The binder covers a helical stretch near the C-terminus of the copper chaperone CopZ from Flavobacteriaceae. This surface is largely nonpolar, with positive charges toward either end.

Target sequence: MKTEIFVQNVKCGGCGTTISKRLQKLEGVSEVMVDPAEGKIILEHQEEAALDQAPKILKSLGYPLAEVSNSLRDKAKSFVSCGIGRLDKA

Starting binder, an 86-residue minibinder: SELREALRALRSYRRRVRRHVRRNGLDSRDLRRKLRRVFRTMIREVREILERGDDDYETLNYVLQRQFDRIIRLIQEARAALAAAQ

Co-folded model of the target and the binder:
Amino acid sequence: MKTEIFVQNVKCGGCGTTISKRLQKLEGVSEVMVDPAEGKIILEHQEEAALDQAPKILKSLGYPLAEVSNSLRDKAKSFVSCGIGRLDKA
Amino acid sequence: SELREALRALRSYRRRVRRHVRRNGLDSRDLRRKLRRVFRTMIREVREILERGDDDYETLNYVLQRQFDRIIRLIQEARAALAAAQ
Repeated sequence: MKTEIFVQNVKCGGCGTTISKRLQKLEGVSEVMVDPAEGKIILEHQEEAALDQAPKILKSLGYPLAEVSNSLRDKAKSFVSCGIGRLDKA
Repeated sequence: SELREALRALRSYRRRVRRHVRRNGLDSRDLRRKLRRVFRTMIREVREILERGDDDYETLNYVLQRQFDRIIRLIQEARAALAAAQ
């Protein structure tokens, strides 16, 4: 089954790499797709438990859900998350 | 404060870069010196932006992406130099 999650602070492909790598480690997640332009994450998953954990992980990386508060700390964390994603590609 | 937290995140990124460099066998005095210069510049520019009190996310992102570009290029150059020495 596929679930759409909308987040803030996704700006580039590096962000997508970080998000994908981290969420794919969740049990019951088979595929993660990130659309930076829409701030959209598509989870292909077989267990609903992944839906409980994904928002917490995204917040910790600097990508709070669209309806949740978005602090400067979240923004700064998103920049670091993006930079790590770019580093991992290097 | 928010400034302190942002700087903490940048120091975390610095640690990840240093680990990446070490794990890939790229660690050298020359690369460490060049990376130190880039991180010093990055931290200074972020501090200046955040001390203005603006929520200027676009400028902050632009500055950081430029410095990330420089770090990636330094790593790529070090990788090429290592390959040439072998």

The binder's first and third helices lie against the target, from L72 and R73, across F79, G83 and I84, to R86, L87 and A90. Every change below is in the binder. Structures and outcomes alike come from computation, with no experiment behind them.

## Variant 1: E5->I

E5->I is predicted to boost binding. The glutamate lies against target R73 and forms a salt bridge with it, while isoleucine keeps only the packing. Nonpolar contact with the arginine's long stem may be worth more here than charge pairing. This becomes the working design.

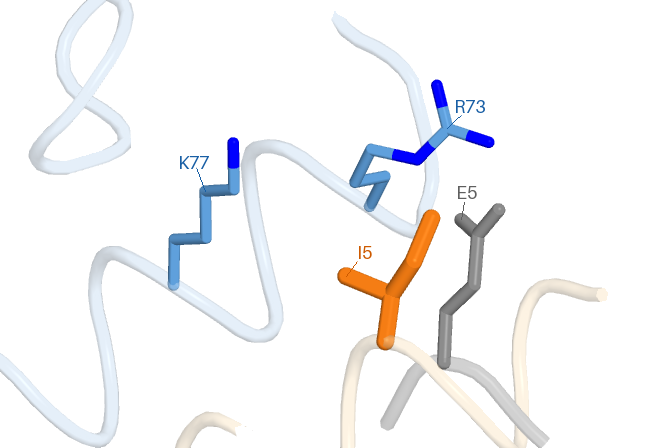
E5->I beside target R73 and K77, with the old side chain gray, the new one orange and target residues blue. Here and below, any dashes link polar atoms that lie close in one sampled model; the discussion ignores those that don't recur across predictions.

## Variant 2: R79->K

R79->K, late in the third helix, is predicted to be harmless but no improvement. Both side chains hydrogen-bond to the backbone of target A90, so either donor seems adequate. R79 stays.

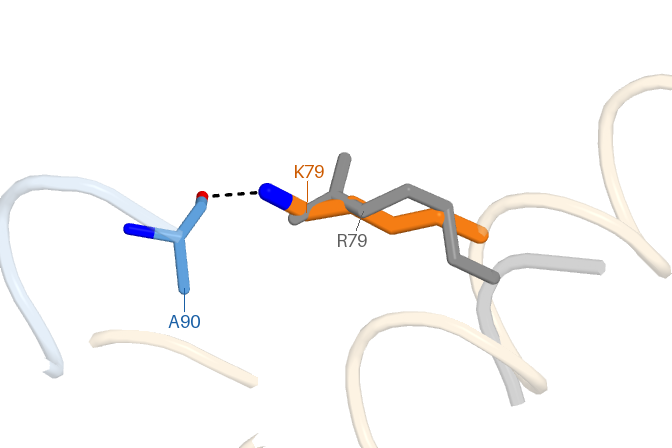
R79->K with target A90.

## Variant 3: E2->Q and Y13->F

With E2->Q and Y13->F in the first helix, predicted binding is about the same. Q2 rests on target L72, which the glutamate only grazes. F13 keeps the tyrosine's contacts with target G83 and I84 and adds V80. The extra packing brings no net gain, and neither change is kept.

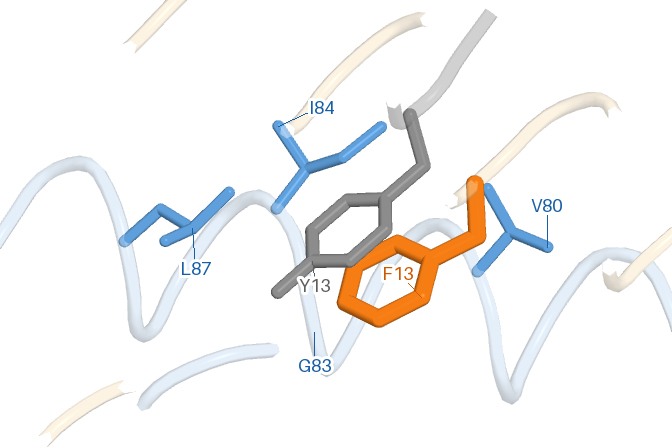
Y13->F among target V80, G83, I84 and L87.

## Variant 4: N61->I

N61->I is expected to hurt. Both residues touch target F79, but binder Q65, a helical turn away, loses a hydrogen bond to target R86. The branched isoleucine may fit awkwardly enough to disturb its neighbor. N61 remains.

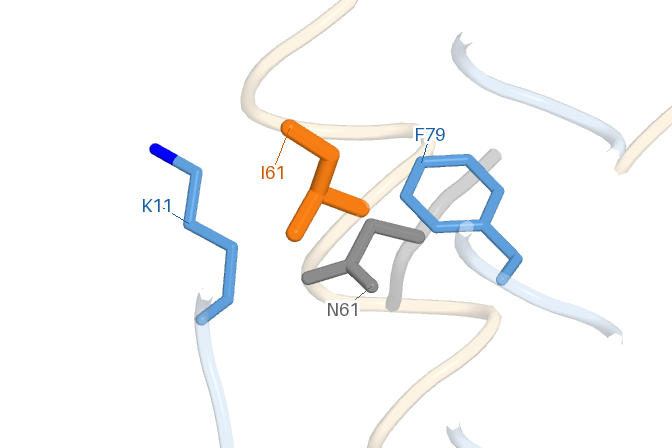
N61->I near target K11 and F79.

## Variant 5: H20->F

H20->F makes the design more likely to bind, by the model. Each ring sits against target L87, and the nonpolar phenylalanine is plausibly the better partner for a leucine. Elsewhere, binder A9 reaches target A76, and binder F68 trades target F79 for R86. F20 joins I5 in the working design.

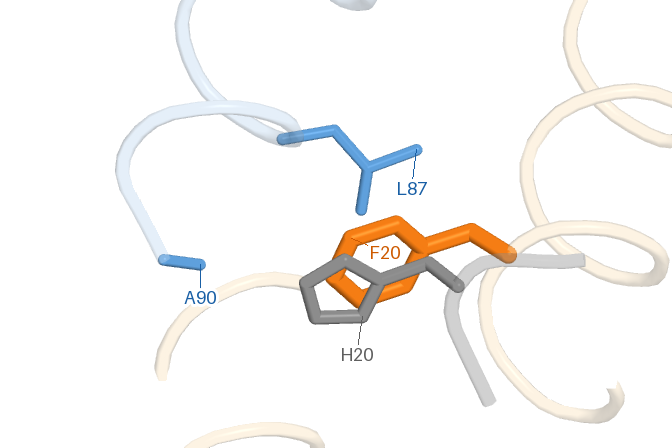
H20->F beside target L87 and A90.

## Variant 6: Q65->M

Q65->M is predicted to diminish binding. The glutamine hydrogen-bonds to target R86, including through backbone, whereas methionine leans on target C82. That nonpolar contact apparently cannot repay the lost polar ones, and Q65 stays.

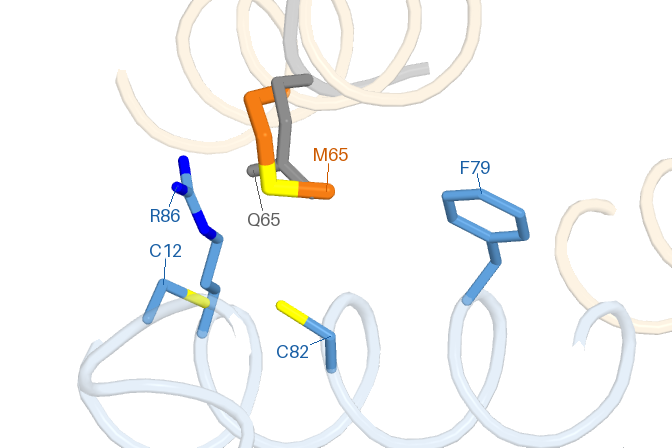
Q65->M with target C12, F79, C82 and R86.

## Variant 7: Q65->Y and I75->D

Together, Q65->Y and I75->D are predicted to be harmful. Y65 gives up the bonds to target R86 and lies against target C12 and C82. D75 presses a charge against target L87, which the isoleucine only brushes, and binder I72 and R79 lose touch with target A90. Either change could be responsible, and both are dropped.

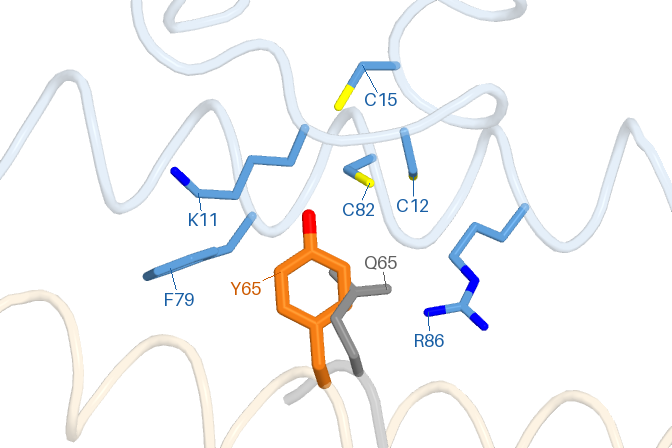
Q65->Y with target K11, C12, C15, F79, C82 and R86.

## Variant 8: A9->W and F20->W

Predicted binding is weaker with A9->W and F20->W. W9 keeps the alanine's contact with target A76 and adds K77, while W20 stays on target L87 and hydrogen-bonds to D88. These gains do not explain the decline, though one or both rings may be too bulky. The pair is set aside.

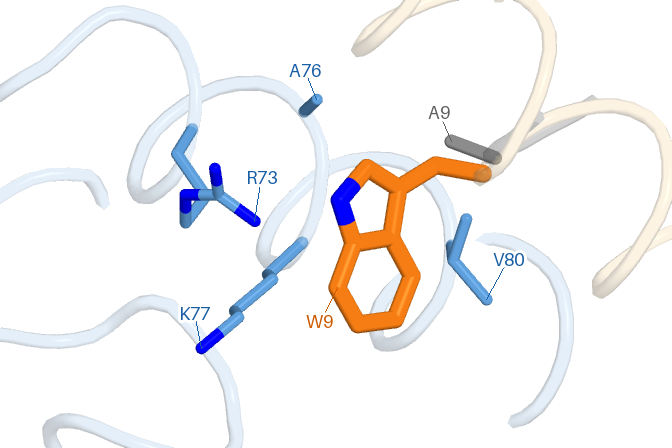
A9->W near target R73, A76, K77 and V80.

## Variant 9: L64->F

L64->F is expected to make little difference. Leucine and phenylalanine both meet target F79, and contacts gained and lost elsewhere seem to balance. The position appears to tolerate either large nonpolar side chain. L64 is retained.

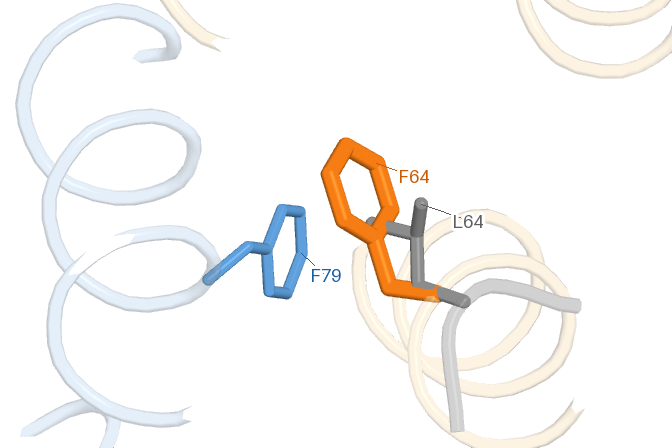
L64->F against target F79.

## Variant 10: D69->Q

D69->Q leaves the design less likely to bind, by the model. The aspartate's salt bridge with target R86 becomes a hydrogen bond from a neutral side chain. This arginine seems to reward an opposite charge, unlike R73 in variant 1. D69 stays.

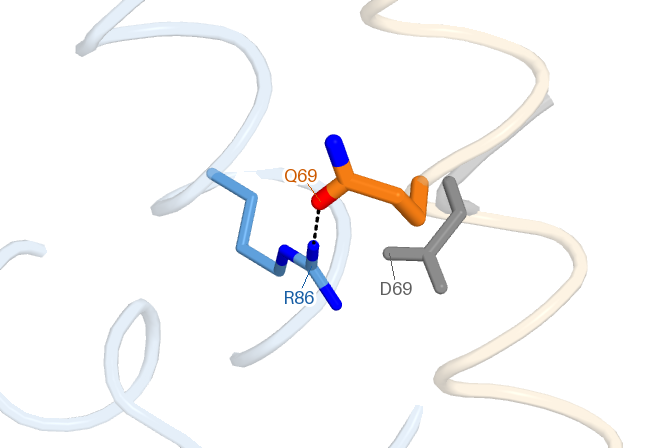
D69->Q facing target R86.

## Variant 11: N61->M and F68->L

Predicted binding is far stronger with N61->M and F68->L. M61 keeps the asparagine's contact with target F79 and extends to K75. L68 keeps the phenylalanine's contacts with target G83 and R86 and also reaches F79. Binder L10 and Y13 now meet that ring as Y57 and L60 leave it, and Y13 hydrogen-bonds to the backbone of target G83.

A flexible methionine and a smaller leucine may let both helices settle around target F79, though the credit cannot be divided between them. Both enter the working design.

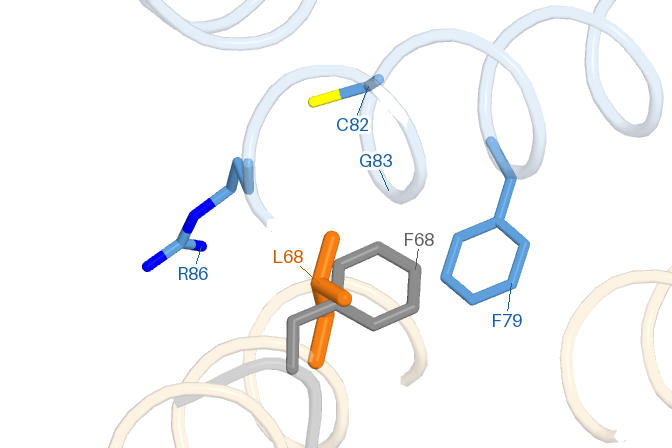
F68->L among target F79, C82, G83 and R86.

## Variant 12: L64->A and L68->Y

L64->A with L68->Y is predicted to diminish binding sharply. Alanine has no stable contact where the leucine meets target F79. Y68 trades packing on that residue for a hydrogen bond to its backbone and touches target C82, while binder L10 and Y13 also lose F79. The pair probably dismantles the nonpolar cluster there, and is not kept.

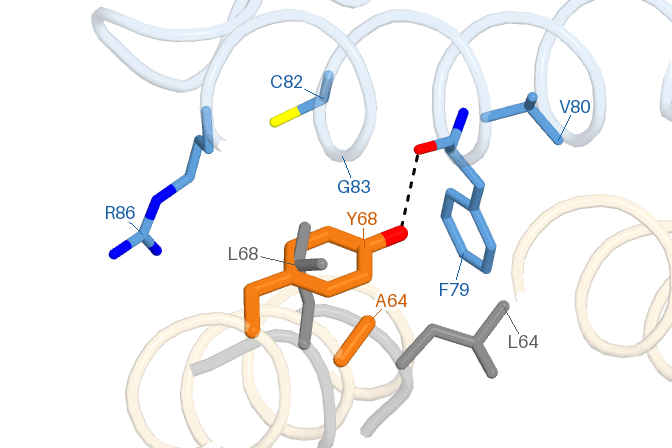
L68->Y and L64->A with target F79, V80, C82, G83 and R86.

## Variant 13: Q76->R

Q76->R is predicted to be neutral. The glutamine has no lasting contact with the target, and arginine merely skims target A90, suggesting a peripheral position. The working design is unchanged.

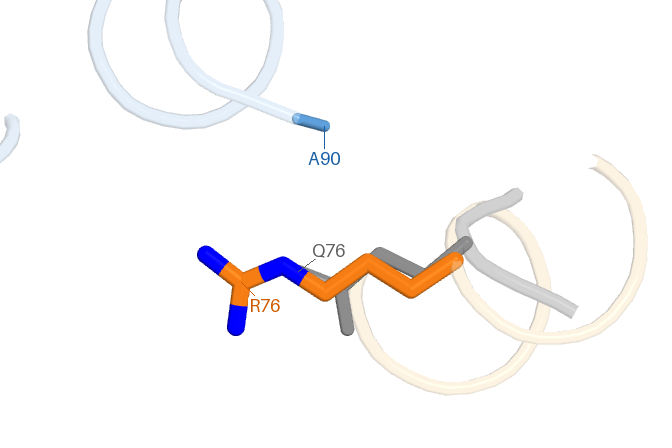
Q76->R near target A90.

## Variant 14: L68->F and I75->V

L68->F and I75->V are expected to hurt badly. F68 still touches target F79 and G83 but loses R86. V75 sits on target L87, which the isoleucine only skirts, while binder Y13 loses L87 and binder L50 and Y57 lose target L72. A ring at 68 may wedge the surfaces apart, but the valine's share is unknown. Neither is adopted.

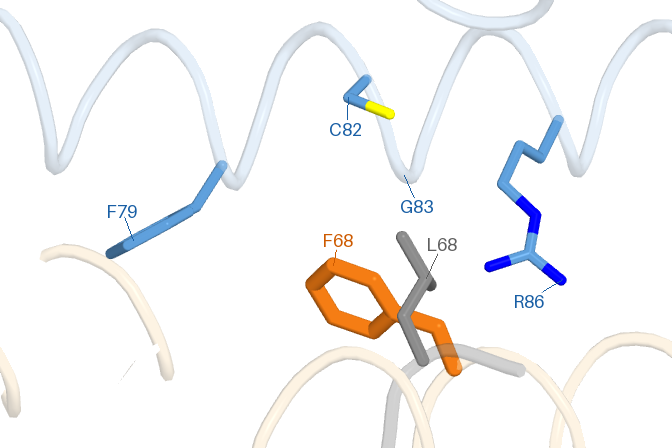
L68->F with target F79, C82, G83 and R86.

## Variant 15: Y57->M and R79->Q

Y57->M with R79->Q is predicted to be very harmful. M57 touches target L72 and K75, as the tyrosine does. Q79 keeps the backbone hydrogen bond to target A90 but loses the arginine's packing there. Such modest differences do not explain so large a drop. Y57 and R79 stay.

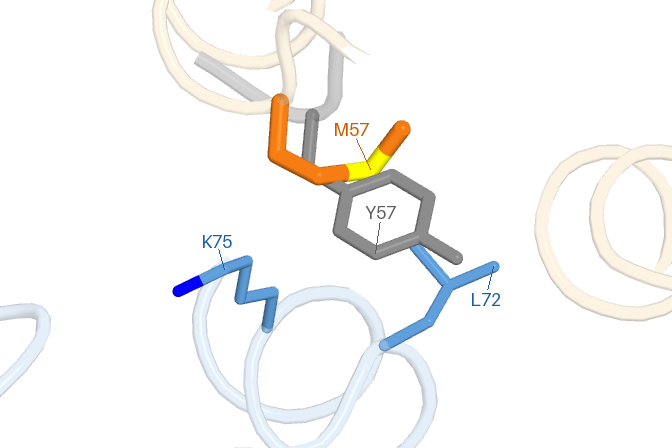
Y57->M beside target L72 and K75.

## Variant 16: I5->D and R79->P

With I5->D and R79->P, predicted binding is much weaker. The model cannot place this binder reliably, so its contacts are unknown. Aspartate lacks the nonpolar bulk that I5 sets against target R73. Proline cannot donate R79's hydrogen bond to target A90 and tends to distort helices. Either could matter, and both are discarded.

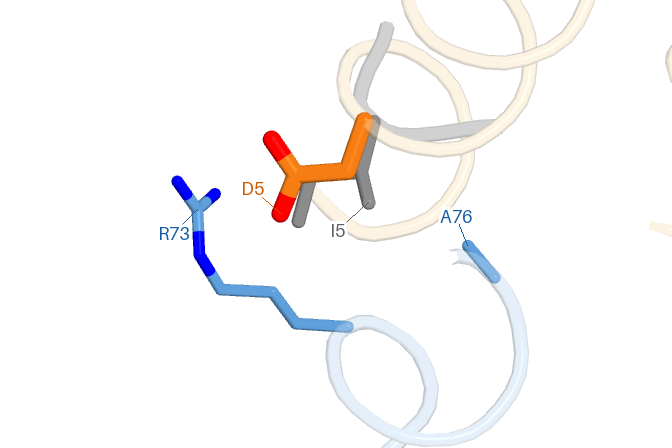
I5->D near target R73 and A76, with the variant laid onto the earlier design's pose.

## What the target wants

The best design overall is variant 11, carrying E5->I, H20->F, N61->M and F68->L. Its interface is modelled with confidence, and its predicted binding is far stronger than the starting binder's.

Final sequence: SELRIALRALRSYRRRVRRFVRRNGLDSRDLRRKLRRVFRTMIREVREILERGDDDYETLMYVLQRQLDRIIRLIQEARAALAAAQ

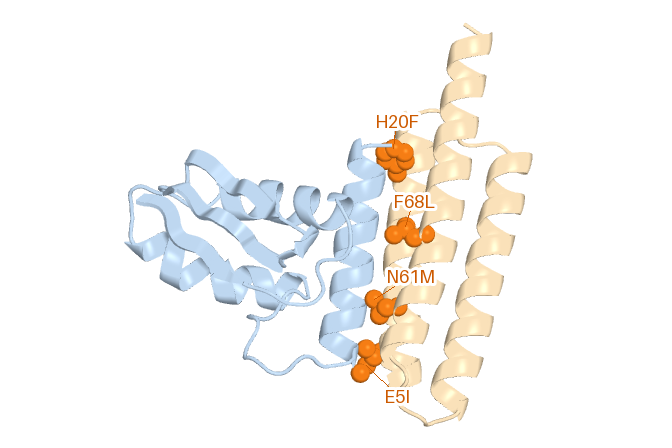
The final complex, with the target pale blue, the binder pale orange and side chains that differ from the start as orange spheres.

The predictions favor a nonpolar cluster around target F79, built from binder L10, Y13, M42, M61, L64 and L68. Position 64 accepts leucine or phenylalanine, and methionine at 61 does best paired with leucine at 68. Toward the ends, they favor isoleucine at 5 against target R73 and phenylalanine at 20 against target L87.

Among polar residues, they favor aspartate at 69 for target R86, and arginine or lysine at 79 for the backbone of target A90. Glutamine is preferred at 65, though its bonds to R86 are not evident in the final model.

The predictions argue against isoleucine at 61, methionine at 65 and removing the charge at 69. Other warnings are less certain because they come from paired changes: rings at 68, alanine at 64, tyrosine at 65, tryptophans at 9 and 20, aspartate at 5, and replacements for Y57 or I75, as well as glutamine or proline at 79.